Student: The target is a response regulator receiver from Deinococcus: MTPGATGSPRRILVIEDSPADALLLELALQEVAPDVQVDIVHDGEAALPAFQAPPTPDLVLLDLHLPRVDSLELLAHLRAQAGPRVRLVLWSSLAQPREVENAYASGATAYVEKPVGQDDLLRLAEKLLSL

The starting binder is a nanobody: ELQLVESGGGLVQAGGSLTVSCAASGFTVFFYIMGWSRQAPGKERELVAGINTGGKTAYADTVKGRFTISRDNAKNTLYLQMNSLKPEDTAMYYCARKSLRRNLGTSDTYWGQGTQVTVSG

The two are predicted to dock like this:
Amino acid sequence: MTPGATGSPRRILVIEDSPADALLLELALQEVAPDVQVDIVHDGEAALPAFQAPPTPDLVLLDLHLPRVDSLELLAHLRAQAGPRVRLVLWSSLAQPREVENAYASGATAYVEKPVGQDDLLRLAEKLLSL
Amino acid sequence: ELQLVESGGGLVQAGGSLTVSCAASGFTVFFYIMGWSRQAPGKERELVAGINTGGKTAYADTVKGRFTISRDNAKNTLYLQMNSLKPEDTAMYYCARKSLRRNLGTSDTYWGQGTQVTVSG
């Protein structure tokens, strides 16, 4: 039985400049929820147009450290446009506690650390899909 | 011991097709997220295709629509079928058990020796 039988397959928008990290996360999300729609944006400048395109994502996963774009400023713009049910999640390999605090102040629903191994990646995918 | 052996590389004309394969021993490919990466001289290694344990696949934008990853569980072998090849696809191709890494290292990733694909244009 899939978790999405009553909630329908959902759209997750991933804003991540590393193609490898994004691809591996997509594979992990699809392993846990084969019907999930995962859309990936590697360029932070394209994030708002991607968010605005239907269907509205249920969750946005945003890399805390994007080139050419202030991720916290982007997060605040996303929060301002998102309805209360949209989860805005930041992820990062190396985050300072101050950066995590600023993320929540800018409207993050959650912060997660990028996992190291396959088991940790699958657990992260399960967590994201349950938010 | 864990071993990955790539084969099937070669010289091919632009627009052509080639399939490379990766025979695994010491573990069962079906139980792991597997991938193909490539590295051209002077370039960083690029993950181009992956397949998860349930058989779902994902591809880098640079190869999407042209490359197909697959596996044969009876032969414990991973494949990459490459169509519409371009000179920029020229690289050493490696299969690997993949994991996500914070520091971009490959310490939990097993690699083969690679197979060379050269696309003349």

Where do they meet?

Tutor: At a largely helical target surface, where Leu23, Leu24 and Leu27 form a hydrophobic patch, with Glu31 and Gln118 offering polar partners. Numbering is sequential along each chain, without an antibody scheme. All structures and binding effects here come from computer prediction, not laboratory measurement.

Student: The first step changes binder threonine 53 to asparagine and arginine 102 to serine. Thr53, in CDR2, hydrogen-bonds to target Glu31; Arg102, in CDR3, rests against target Val116. Does binding get worse or better?

Tutor: Worse, the prediction says, so the start remains our reference, the design to beat. No reliable pose emerges, and the two mutations' effects cannot be separated.

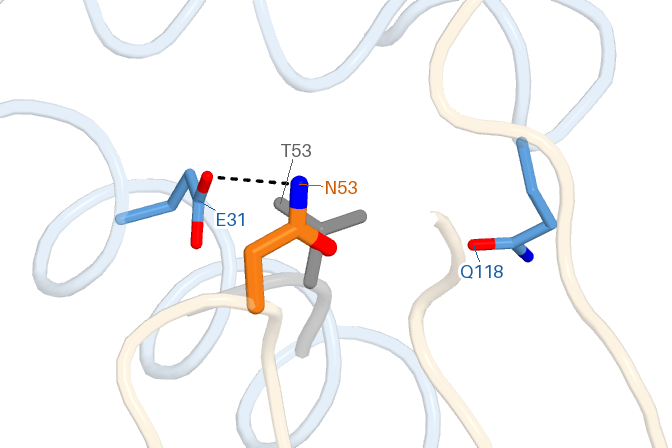
Threonine 53 to asparagine, with the old side chain gray, the new one orange, and target Glu31 and Gln118 blue. These views use one predicted model apiece and draw its polar contacts as dashes; the discussion ignores those that don't recur across predictions.

Student: Binder Gly50, in CDR2, grazes target Leu23 and Leu27. Changing glycine 50 to valine and arginine 102 to methionine leaves binding about equal: true or false?

Tutor: False; predicted binding is far worse, with no dependable pose. Valine may crowd the target leucines, but methionine could contribute too.

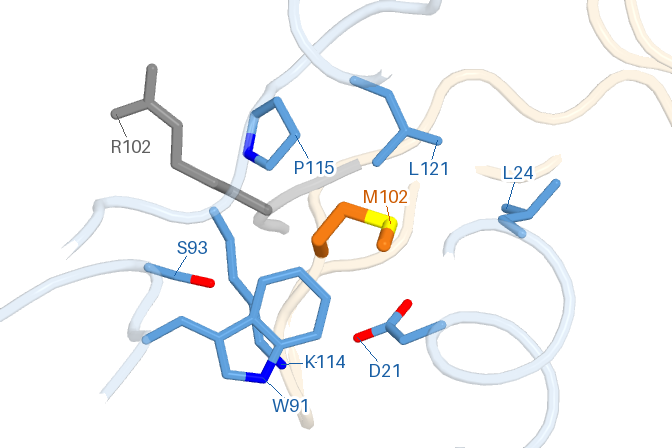
Arginine 102 to methionine, with target residues including Trp91, Ser93 and Pro115.

Student: Binder Gly54, also in CDR2, only brushes target Glu31. How does glycine 54 to arginine alter the interaction?

Tutor: The modelled interaction is enhanced, and this becomes the reference. Arg54 hydrogen-bonds to the backbone of target Glu31 and lies against that residue and Pro34. Its length probably reaches surface that glycine leaves uncovered.

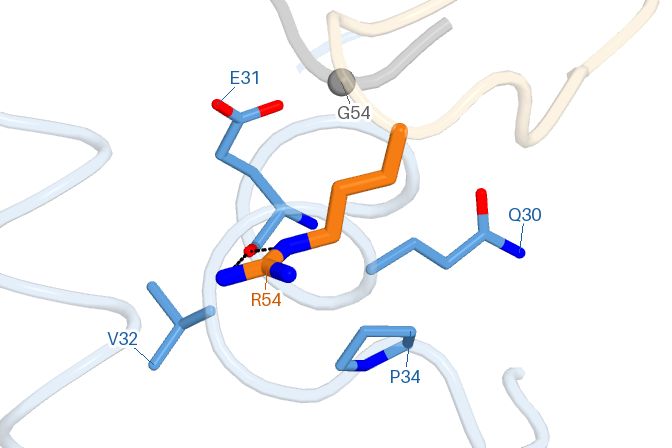
Glycine 54 to arginine, with target Gln30, Glu31, Val32 and Pro34.

Student: Given those contacts, does changing arginine 54 to asparagine gain or lose affinity?

Tutor: It loses predicted affinity, so Arg54 stays. Asparagine keeps the bond to target Glu31's backbone but gives up the packing against Glu31 and Pro34, suggesting that the bond alone does not explain arginine's advantage.

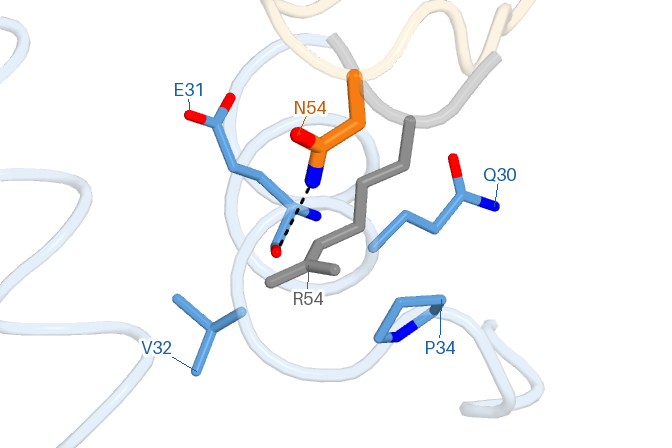
Arginine 54 to asparagine, with target Gln30, Glu31, Val32 and Pro34.

Student: Is binding better or worse with glycine 50 to isoleucine alone, beside target Leu23 and Leu27?

Tutor: Far worse, by prediction, and the binder cannot be placed with confidence. The likely reason is space: glycine lets the binder lie close to the target helix, where even a hydrophobic side chain could obstruct it.

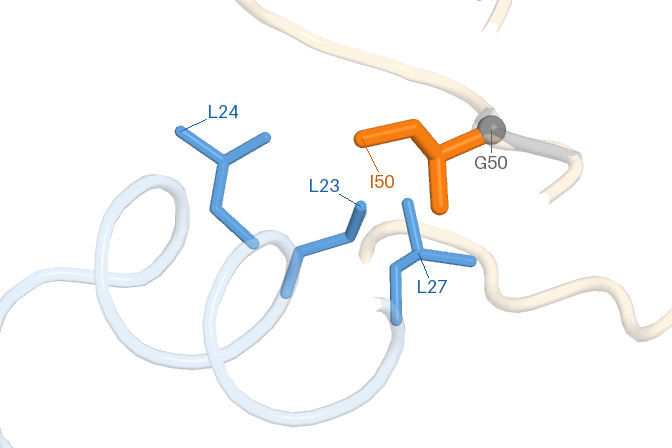
Glycine 50 to isoleucine, overlaid on the reference pose, with target Leu23, Leu24 and Leu27.

Student: Binder Asn103, in CDR3, has no lasting target contact. Is it true that asparagine 103 to tyrosine leaves binding about the same?

Tutor: True, as computed, and the reference is unchanged. Tyrosine finds no steady partner either, so its ring apparently adds nothing to the interface.

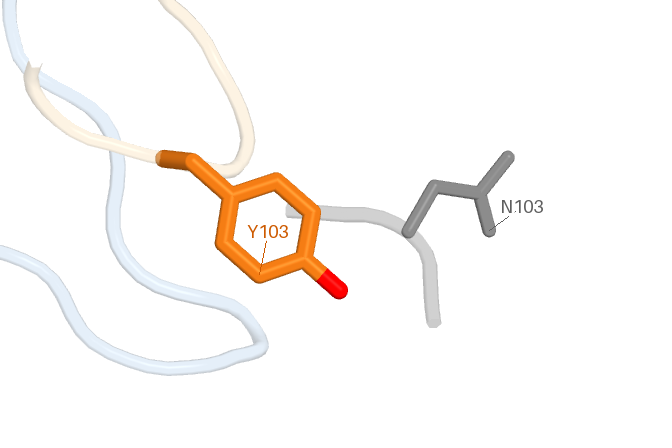
Asparagine 103 to tyrosine, with the old binder overlaid on the new pose and no target residue near enough to draw.

Student: Binder Phe30, in CDR1, also lacks a steady contact. What do phenylalanine 30 to serine and asparagine 103 to glycine together do to the interaction?

Tutor: They enhance it in the prediction, and both enter the reference. Neither new residue steadily touches the target, so contacts do not explain the gain, and neither mutation can take sole credit.

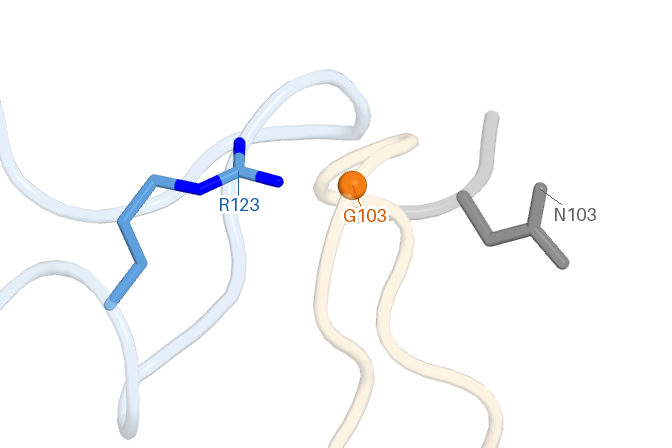
Asparagine 103 to glycine, with the old binder overlaid on the new pose and target Arg123 shown.

Student: Binder Thr53 leans against target Glu31 and bonds to it through both backbone and side chain. Does threonine 53 to serine gain or lose affinity?

Tutor: Neither; predicted affinity is roughly conserved, and Thr53 stays. Serine keeps both bonds but loses the packing. Elsewhere, binder Ile33 and Lys98 pick up contacts with target Gln118, and binder Leu100 with target Leu24, perhaps compensating.

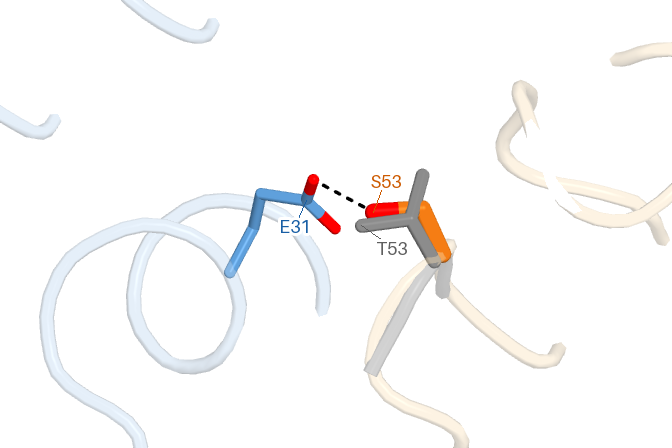
Threonine 53 to serine, with target Glu31.

Student: And threonine 53 to leucine, at that same Glu31 contact: worse binding or better?

Tutor: Better, according to the model, and Leu53 joins the reference. It loses the side-chain hydrogen bond but keeps the backbone bond and packing. Binder Tyr32 now meets target Gln118, binder Arg54's backbone bonds to target Glu31, and binder Leu100 touches target Leu24. The benefit may come from better seating across the interface.

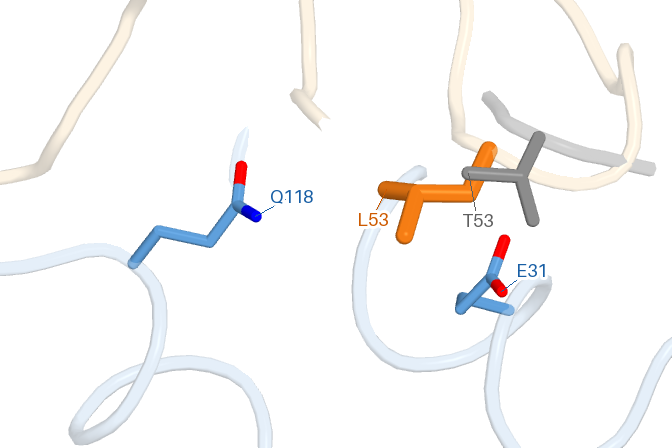
Threonine 53 to leucine, with target Glu31 and Gln118.

Student: In CDR2, Asn52 hydrogen-bonds to target Leu27's backbone and nestles against Leu27 and Glu31, while binder Tyr59 skims target Leu23. With asparagine 52 to histidine and tyrosine 59 to tryptophan, binding matches the reference: true or false?

Tutor: False; the variant is expected to bind far worse. It has no trustworthy pose. Both replacements are larger, so crowding is plausible, though either could be responsible.

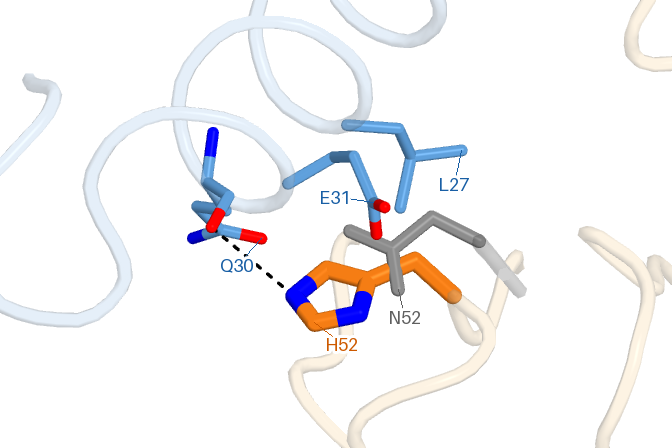
Asparagine 52 to histidine, with target Leu27, Gln30 and Glu31.

Student: Binder Leu100, in CDR3, sits among target Asp21, Leu24, Trp91, Pro115 and Leu121. How does leucine 100 to tyrosine affect the interaction?

Tutor: It leaves the computed interaction essentially unaltered, so Leu100 stays. Tyrosine touches the same residues and adds a hydrogen bond to target Asp21's backbone. Filling this mostly hydrophobic pocket seems to matter more than the extra bond.

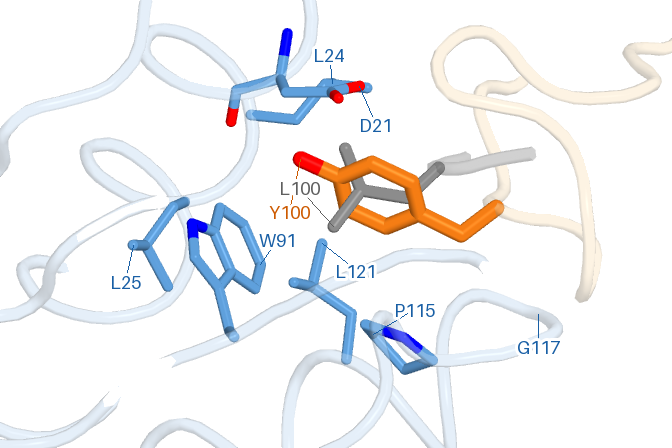
Leucine 100 to tyrosine, with target residues including Asp21, Leu24, Trp91, Pro115 and Leu121.

Student: Binder Leu53 meets target Glu31 through packing and a backbone bond. Is affinity gained or lost with leucine 53 to histidine?

Tutor: Much predicted affinity is lost. Histidine adds a hydrogen bond to Glu31, but the pose shifts. Target Gln118 loses its contact with binder Tyr32 and its bond to binder Ile33's backbone, and binder Leu100 parts from target Asp21. Accommodating the polar ring seems to cost the wider fit.

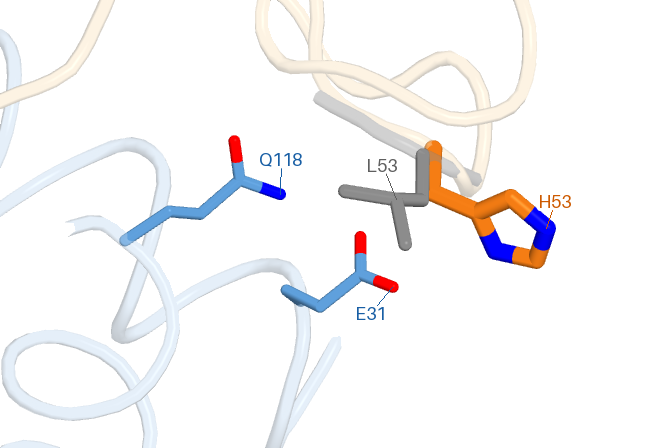
Leucine 53 to histidine, with target Glu31 and Gln118.

Student: Does binding improve or worsen with asparagine 52 to tyrosine alone, replacing the amide bonded to target Leu27?

Tutor: It worsens greatly in the prediction, leaving no convincing pose. A bulky ring probably cannot fit where the short amide reaches the target backbone.

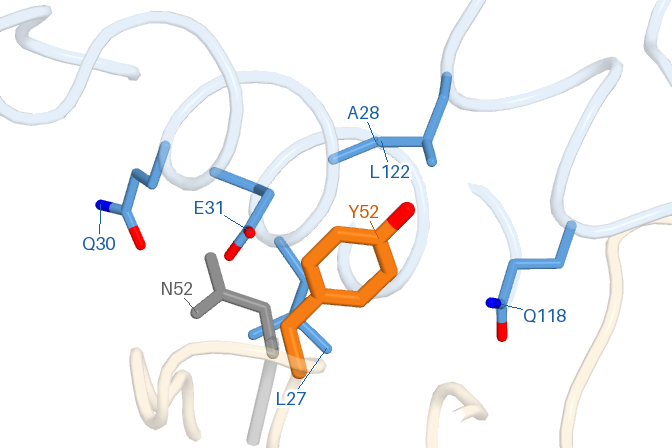
Asparagine 52 to tyrosine, with target residues including Leu27, Ala28, Gln30 and Glu31.

Student: In the reference, Arg102 now just grazes target Ser93, and binder Gly50 still brushes target Leu23 and Leu27. Suppose I claim that glycine 50 to valine with arginine 102 to leucine binds about equally well.

Tutor: That is false; modelled binding is far worse, and the placement is uncertain. Leucine's effect is not isolated, but the result fits the earlier signs of little room at position 50.

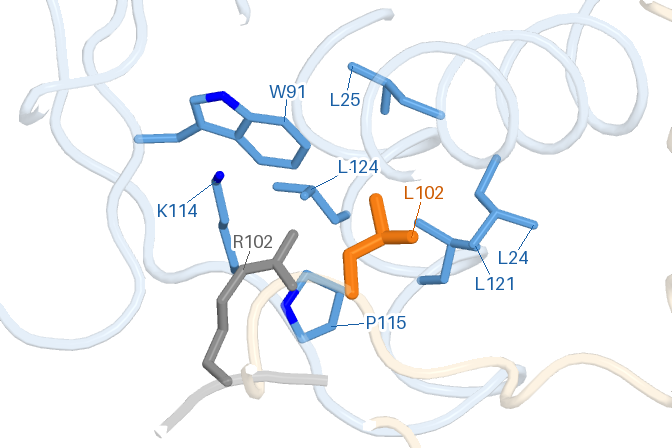
Arginine 102 to leucine, overlaid on the reference pose, with target residues including Leu24, Trp91 and Pro115.

Student: How does the interaction respond to asparagine 52 to aspartate, at target Leu27 and Glu31, plus leucine 100 to methionine, in the pocket by target Trp91?

Tutor: The predicted interaction is greatly diminished, without a reliable pose. Aspartate cannot donate asparagine's hydrogen bond and brings negative charge near target Glu31. That could explain the loss, though methionine may share the blame.

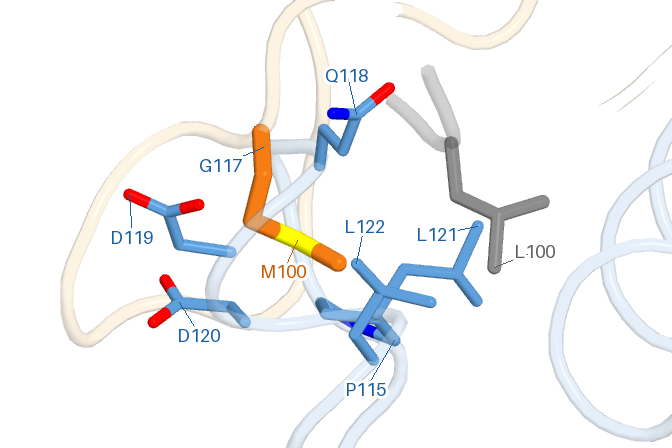
Leucine 100 to methionine, overlaid on the reference pose, with target residues including Pro115, Gln118 and Leu121.

Student: Which design is best overall?

Tutor: The one carrying phenylalanine 30 to serine, threonine 53 to leucine, glycine 54 to arginine and asparagine 103 to glycine. It has a confidently modelled interface and is predicted to bind far better than the start.

Its sequence is: ELQLVESGGGLVQAGGSLTVSCAASGFTVSFYIMGWSRQAPGKERELVAGINLRGKTAYADTVKGRFTISRDNAKNTLYLQMNSLKPEDTAMYYCARKSLRRGLGTSDTYWGQGTQVTVSG

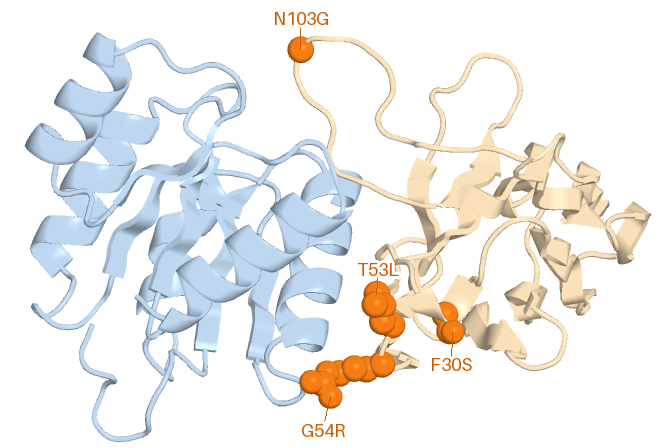
The whole final complex, with the target pale blue, the binder pale orange and side chains that differ from the start as orange spheres.

Student: So what does this target want from a binder?

Tutor: The predictions favor a close fit over its helical leucine patch, covered by binder Ile33, Leu47 and Ala58, with glycine at 50 and asparagine at 52 bonding to the target backbone. Around target Glu31 and Pro34, they favor leucine at binder position 53 and the long arginine at 54. Binder Tyr32 and Ile33 engage target Gln118, Ser99 bonds to target Val116's backbone, and either leucine or tyrosine at binder position 100 fills the pocket by target Trp91. Binder Ser30 and Gly103 are supported only as a pair.

The predictions argue against branched side chains at 50, rings or probably negative charge at 52, histidine at 53, and shortening 54 to asparagine. An added hydrogen bond appears to be worth less here than keeping the whole interface seated.